A binder for this site on a Rhodococcus nucleotidyltransferase domain-containing protein faces a chemical problem: the largely helical surface mixes greasy side chains with acidic and basic ones. Covering the greasy parts excludes water, but burying a charge without a partner is costly.

Target sequence: MPEYIPEREALQKGVSRVAADAAQMRRIRADAKAKRARARVRDPERNRRLRELLIARSEDIAEVTVRYGATDISLFGSLARGDADQDSDIDLLVNLPGSYFDQALAMVELANELTELLGVRVDVSTRYLLAYRSDGGALRRRIECDEIPLTCLDF

Starting binder, a 63-residue minibinder: PPPPLSPAKRRRYEKLEAELLARLKEVKKRFAASGSPNPAYRVRKLIEYLDDYLVFEVFSDDA

Backbone model:
Amino acid sequence: MPEYIPEREALQKGVSRVAADAAQMRRIRADAKAKRARARVRDPERNRRLRELLIARSEDIAEVTVRYGATDISLFGSLARGDADQDSDIDLLVNLPGSYFDQALAMVELANELTELLGVRVDVSTRYLLAYRSDGGALRRRIECDEIPLTCLDF
Amino acid sequence: PPPPLSPAKRRRYEKLEAELLARLKEVKKRFAASGSPNPAYRVRKLIEYLDDYLVFEVFSDDA
């Protein structure tokens, strides 16, 4: 007879609700992103402004990233490809220390600090967390084609 | 379709579930206290990666 523990059932319900919310939110965001991609209009001036911002604030960015133990910092995504639009984020790829959960949390906190520093939305990904994507490595391969080490931006 | 959960995978899933709930509650509180812009967005990004982590840990082969 299976062991029934009320506290375990309550915990499983809480985590299952969080997981279901995440799946729903991922679908909503994917649909919205696909719709925007169909209507996307490139903004070369925004692309240039954001790259210039990264160069101008490079020492401040380094100070923040060092506090997180971040290394091998690269730009990727539309900004790295030169095809940013008016809604494009700054997408950064880093190595971070720690377990999967430590890196996921640090990734979000680092993105928050860099967004406040730069005044533009920054998203951070780690090479370790990309290996856990359920897309057969598709995103990792695309990033590997696009990434530009931050030290290689025109400084 | 997901494969059946072994007892070892079920225990691992339950441990990760407990950690996820506790850490997400902490993260929501910290982002609200810090005045972070778009705290809900930050939590959703974290959940996306943690969802992939849960699926990977439950269904991956042991190394």
């Amino acid at each position: 007879m299976p062991e029934y523990i009320p506290e375990r059932e309550a915990l499983q319900k809480g985590v299952s609700r969080v997981a279901a919310d995440a799946a729903q939110m991922r679908r909503i965001r994917a649909d919205a992103k696909a719709k925007r991609a169909r209507a996307r209009v490139r903004d070369p001036e925004r692309n240039r402004r954001l790259r210039e911002l990264l160069i101008a604030r490079s020492e401040d960015i380094a100070e923040v990233t060092v506090r997180y133990g971040a290394t091998d910092i690269s730009l990727f995504g539309s900004l790295a490809r030169g095809d940013a639009d008016q809604d494009s984020d700054i997408d950064l790829l880093v190595n971070l220390p720690g377990s999967y959960f430590d890196q996921a949390l640090a990734m979000v906190e680092l993105a928050n600090e860099l967004t406040e520093l730069l005044g533009v939305r920054v998203d951070v990904s780690t090479r370790y967390l990309l290996a856990y994507r359920s897309d057969g490595g598709a995103l990792r391969r695309r990033i590997e084609c696009d990434e530009i080490p931050l030290t290689c931006l025109d400084f | 379709p997901p494969p059946p959960l072994s007892p070892a995978k079920r225990r691992r899933y339950e441990k990760l579930e407990a950690e996820l709930l506790a850490r997400l509650k902490e993260v929501k509180k910290r982002f609200a206290a810090s005045g972070s812009p778009n705290p809900a967005y930050r939590v959703r990004k974290l959940i996306e990666y943690l969802d992939d982590y849960l699926v990977f840990e439950v269904f991956s082969d042991d190394a």

Every structure here, and every gain, loss or tie, is a computational estimate rather than a measurement. Mutations are always in the binder, whose two helices are joined by a loop.

## Trial 1

Problem: Leu20 to Ala accompanies Arg42 to Tyr. Leu20, in helix 1, has no steady contact; Arg42, in helix 2, touches target Val108, Ala111 and Asn112 and hydrogen-bonds to Thr115 and the Val122 backbone. What happens?

Solution: Predicted affinity increases, and this becomes the working design. The binder shifts, Ala20 meets target Phe101, and Tyr42 keeps both hydrogen bonds. A neutral ring may suit this uncharged patch, though either mutation could be responsible.

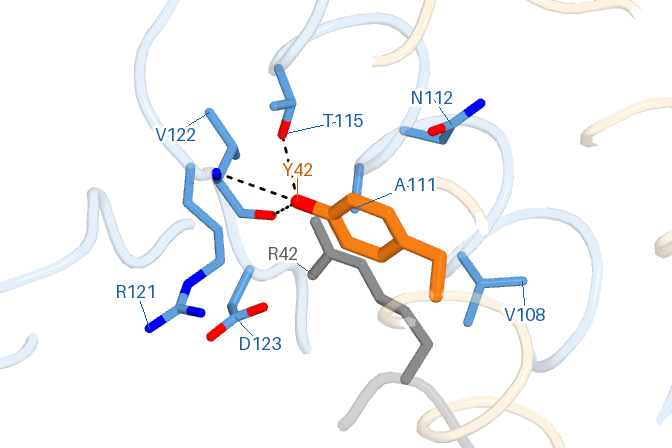
Arg42 to Tyr near target Ala111, Asn112, Thr115 and Val122, with the old side chain gray, the new one orange and target residues blue. Throughout, dashed lines are the polar contacts of just the one model drawn; a bond that most other predictions lack is treated as absent in the text.

## Trial 2

Problem: In helix 1, Leu24 touches target Glu7, and Phe31 covers target Val108, Glu109 and Asn112. What follows from Leu24 to Asp with Phe31 to Met?

Solution: The pair is predicted to be strongly deleterious and is dropped. No reliable binding arrangement emerges; repulsion from Glu7 or loss of the ring could explain it.

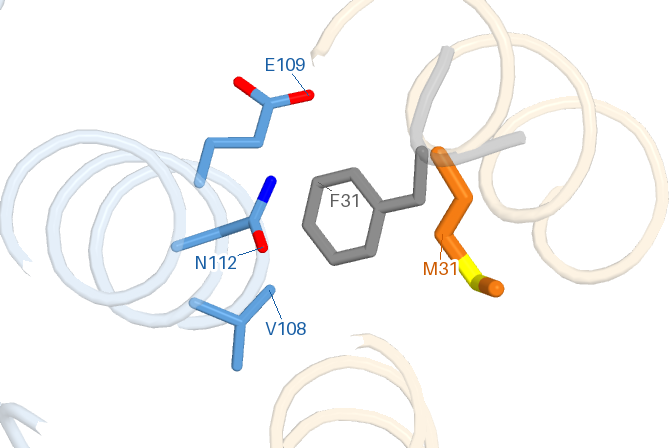
Phe31 to Met, overlaid on the earlier pose, near target Val108, Glu109 and Asn112.

## Trial 3

Problem: In helix 1, Glu17 forms a salt bridge with target Arg8, while Leu21 touches target Glu7, Arg8 and Leu11. How do Glu17 to Arg and Leu21 to Phe fare?

Solution: The variant is predicted to bind worse and is discarded. Its placement is uncertain, but like charges may repel, or phenylalanine may crowd the site.

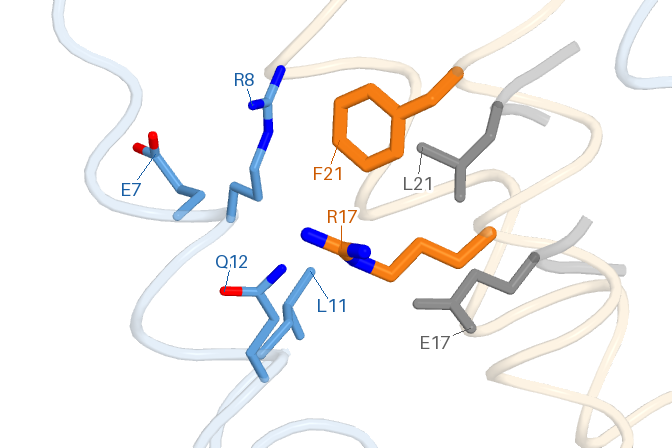
Leu21 to Phe and Glu17 to Arg near target Glu7, Arg8 and Leu11.

## Trial 4

Problem: Tyr42 hydrogen-bonds to target Thr115 and Val122; Leu50, in helix 2, rests on target Phe101. What about Tyr42 to Ile with Leu50 to Tyr?

Solution: The result is predicted to be neutral, so the working design stands. Ile42 loses the hydrogen bonds and touches target Val108, while Tyr50 adds target Ala104. Extra packing may offset lost polar contacts.

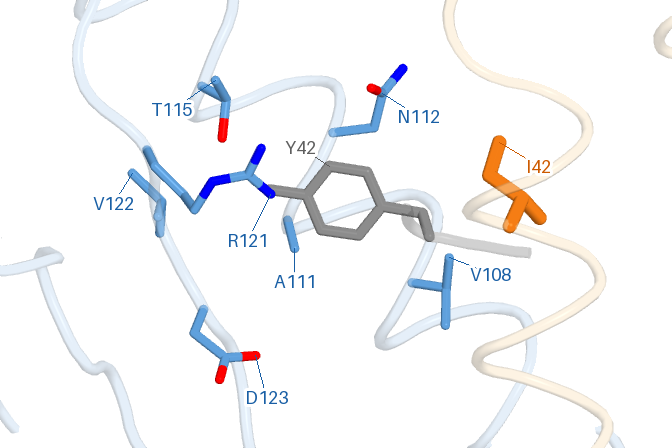
Tyr42 to Ile near target Val108, Thr115 and Val122.

## Trial 5

Problem: Ser34, late in helix 1, only grazes target Asn112. What does Ser34 to Arg do?

Solution: This mutation is predicted to be beneficial and is kept. Arg34 forms a salt bridge with target Glu113, suggesting that a long, positive side chain suits this acidic edge.

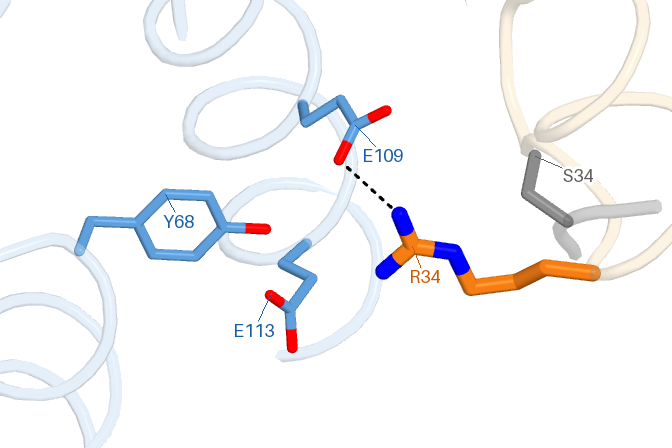
Ser34 to Arg, with the old binder overlaid on the new pose, near target Glu109 and Glu113.

## Trial 6

Problem: In helix 2, Tyr41 lies against target Arg121 and hydrogen-bonds to Asp123; Asp52 pairs with target Arg133 and hydrogen-bonds to Ser134. What comes of Tyr41 to Asn with Asp52 to Glu?

Solution: Predicted affinity decreases sharply, and neither is kept. The model cannot place the binder reliably. Asparagine may be too short, or glutamate too long, to preserve those contacts.

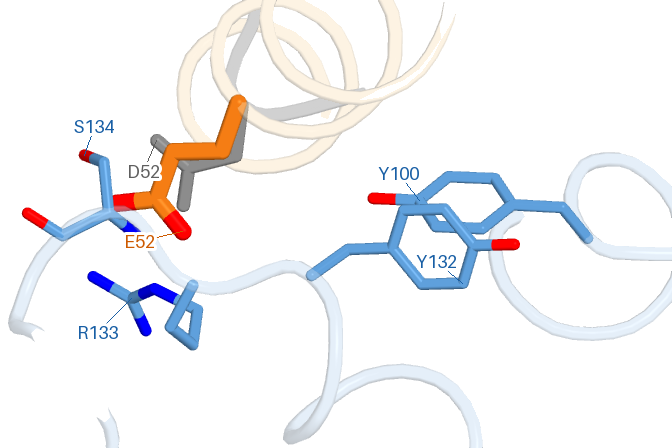
Asp52 to Glu, overlaid on the earlier pose, near target Arg133 and Ser134.

## Trial 7

Problem: Asn38, in the loop, brushes target Asn112 and Arg121; Phe56, in helix 2, touches target Tyr132. What is the effect of Asn38 to Tyr with Phe56 to Tyr?

Solution: The modelled interaction gets stronger, and both carry forward. Tyr38 lies against target Thr115 and Arg121, and Tyr56 retains Tyr132. Broader loop packing may contribute, although binder Arg34 loses its bridge to Glu113.

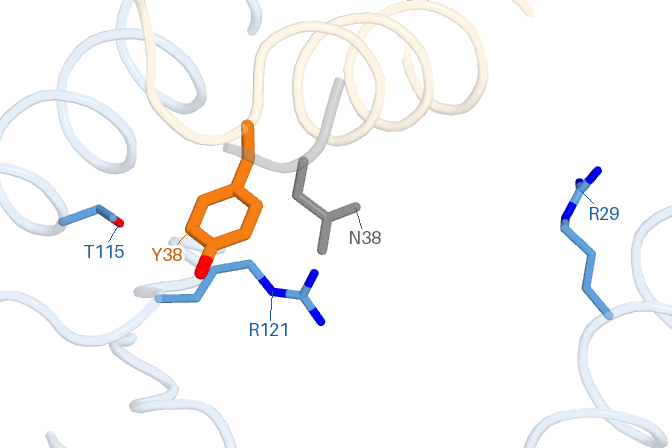
Asn38 to Tyr near target Thr115 and Arg121.

## Trial 8

Problem: Glu57, in helix 2, makes only glancing contact with target Tyr132. How does Glu57 to Asp compare?

Solution: It is predicted to be very harmful and is rejected. No dependable pose remains. So slight a contact hardly explains this, though aspartate is shorter and generally favors helices less.

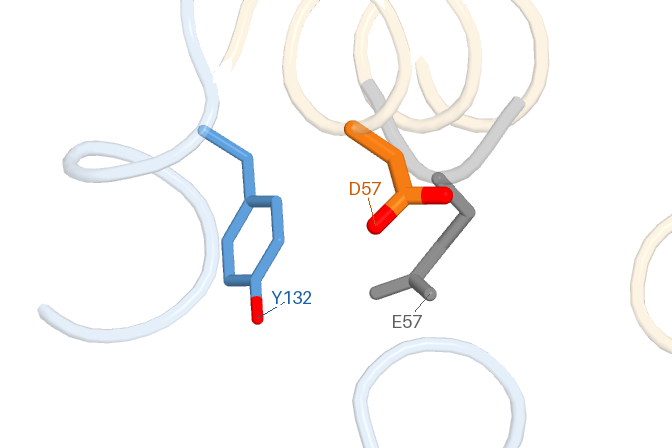
Glu57 to Asp near target Tyr132.

## Trial 9

Problem: Phe31 covers target Val108, Glu109 and Asn112, and Tyr41 contacts target Arg121 and Asp123. What do Phe31 to Ile and Tyr41 to Arg bring?

Solution: The variant is predicted to bind far worse, leaving the working design unchanged. Its position on the target is unresolved. As in trials 2 and 6, losing a ring may matter, but the pairing obscures which.

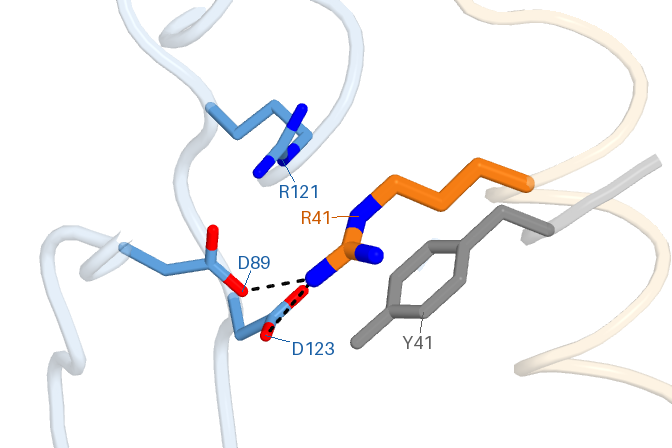
Tyr41 to Arg near target Asp89, Arg121 and Asp123.

## Trial 10

Problem: Arg10, in helix 1, has no lasting contact. Tyr49, in helix 2, touches target Met107 and Leu129, with a backbone hydrogen bond to Tyr100. How do Arg10 to Gln and Tyr49 to Val fare?

Solution: Together they are predicted to be helpful, and both stay. Gln10 has no steady partner. Val49 keeps the backbone bond and nestles against target Tyr100, Ala104 and Met107, perhaps fitting this nonpolar patch more snugly.

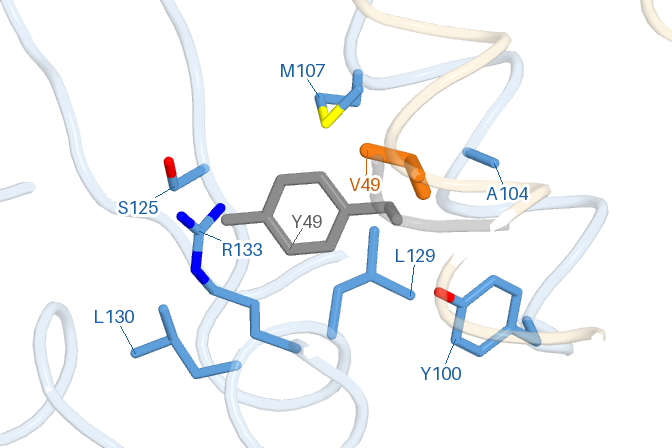
Tyr49 to Val near target Tyr100, Ala104, Met107 and Leu129.

## Trial 11

Problem: Helix 2 receives Arg44 to Lys, Asp51 to Thr and Tyr53 to Ile. Arg44 lacks a steady partner, Asp51 touches target Gly14 and pairs with Arg17, and Tyr53 contacts target Tyr100, Phe101 and Tyr132. What results?

Solution: Predicted affinity increases, and all three join the working design. Lys44 remains unengaged, Thr51 meets target Gly14, Val15 and Val18, and Ile53 adds target Leu129. Wider nonpolar packing may outweigh the lost salt bridge.

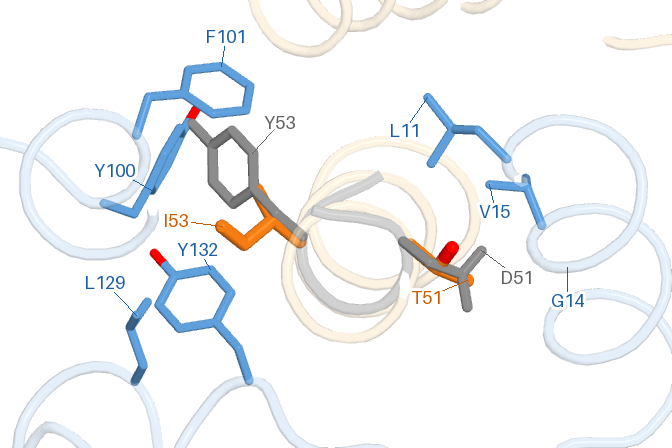
Tyr53 to Ile and Asp51 to Thr near target Gly14, Val15, Tyr100, Leu129 and Tyr132.

## Trial 12

Problem: Phe31 now touches target Asn112, and Val55, in helix 2, covers target Val15, Val18 and Ala19. What follows from Phe31 to Tyr with Val55 to Gly?

Solution: The modelled interaction gets much weaker, so both are dropped. Tyr31 merely grazes Val108 and Asn112, and Gly55 scarcely reaches Val18. Glycine may uncover the greasy patch and loosen the helix; the added hydroxyl could also interfere.

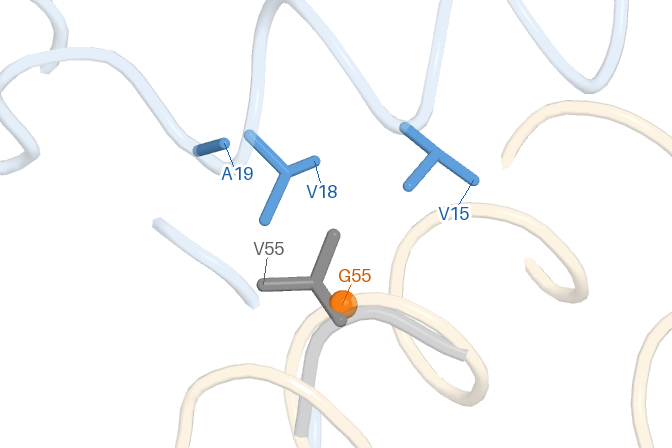
Val55 to Gly near target Val15, Val18 and Ala19.

## Trial 13

Problem: Leu24 touches target Glu7, and Leu50 touches target Phe101. What about Leu24 to Phe with Leu50 to Pro?

Solution: The pair is predicted to be severely deleterious and is discarded. No convincing complex forms in the model. Proline may disrupt helix 2, though the bulkier Phe24 cannot be excluded.

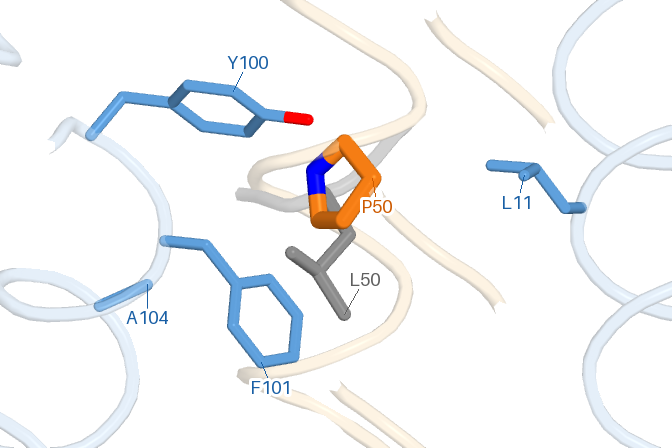
Leu50 to Pro near target Leu11, Phe101 and Ala104.

## Trial 14

Problem: Lys45, in helix 2, brushes target Val108 and Asp123, and Tyr56 rests on target Tyr132. What do Lys45 to Arg and Tyr56 to Phe do?

Solution: They are predicted to be harmless but bring no gain, and are not adopted. Phe56 retains Tyr132. Arg45 bonds to target Asp123 and the Val124 backbone, but repulsion from nearby target Arg133 may cancel the benefit.

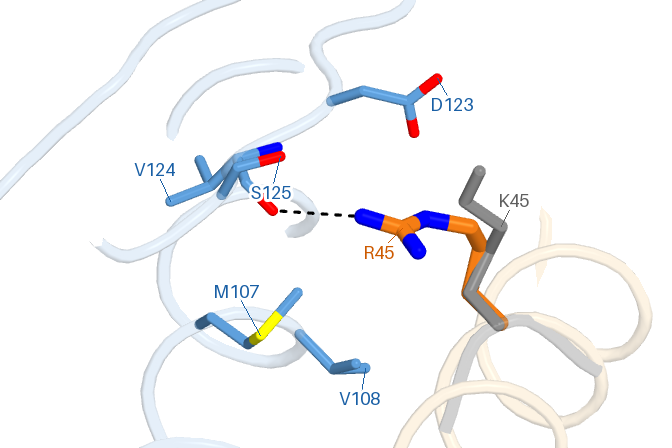
Lys45 to Arg near target Asp123 and Val124.

## Trial 15

Problem: Ala20 sits against target Phe101. What happens with Ala20 to Leu, which restores the starting residue?

Solution: Predicted affinity decreases steeply, so alanine stays. Leu20 reaches target Leu11 as well as Phe101, but binder Leu50 loses Phe101 and binder Arg23 loses its salt bridge to target Asp102. The extra bulk probably pushes neighboring contacts apart.

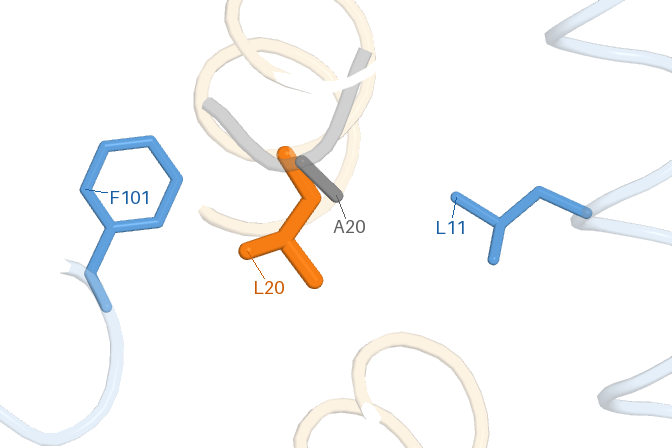
Ala20 to Leu near target Leu11 and Phe101.

## Trial 16

Problem: In helix 1, Arg12 grazes target Tyr100, and Leu16 lies on target Phe101. How do Arg12 to Lys and Leu16 to Arg fare?

Solution: The variant is predicted to bind worse and is set aside. Lys12 has no steady contact; Arg16 keeps Phe101 and hydrogen-bonds to Tyr100, while binder Glu57 loses target Tyr132. A charge may suit this aromatic patch poorly.

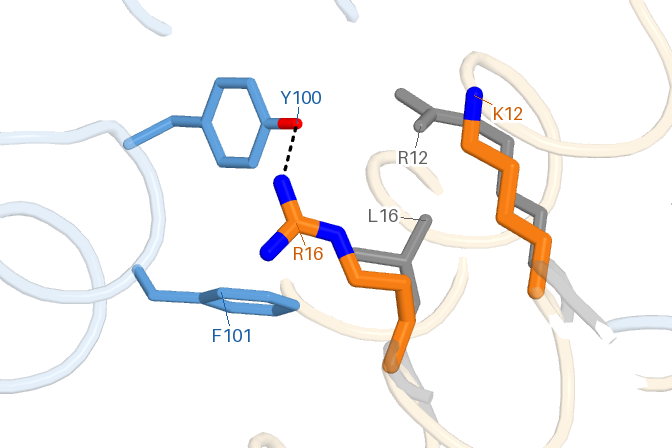
Leu16 to Arg and Arg12 to Lys near target Tyr100 and Phe101.

## What the target wants

The best design comes from trial 11, retains the mutations of trials 1, 5, 7 and 10, and is predicted to bind far better than the start.

Final sequence: PPPPLSPAKQRRYEKLEAEALARLKEVKKRFAARGSPYPAYYVKKLIEVLTDILVYEVFSDDA

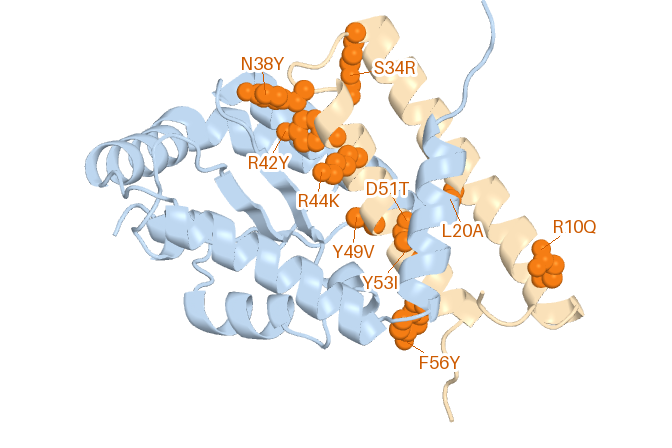
The final complex, with the target pale blue, the binder pale orange and side chains that differ from the start as orange spheres.

The predictions favor nonpolar packing around target Tyr100, Phe101, Ala104 and Met107, supplied by binder Leu16, Val49, Leu50, Ile53 and a small Ala20. Binder Thr51 and Val55 cover target Val15 and Val18. Rings suit binder positions 31, 38, 41 and 42, along the surface from target Asn112 to Asp123, although Ile42 is tolerated alongside Tyr50. Either phenylalanine or tyrosine serves at 56.

Among the binder's polar contacts, Arg23 pairs with target Asp102, Asp52 meets target Arg133 and Ser134, and Glu57 bonds to target Tyr132. Arg34 is favored when introduced, though its salt bridge does not persist.

The predictions argue most clearly against leucine at 20 and aspartate at 57. Paired mutations also caution against glycine or proline in helix 2, replacing Phe31 or Tyr41, and placing like charges face to face.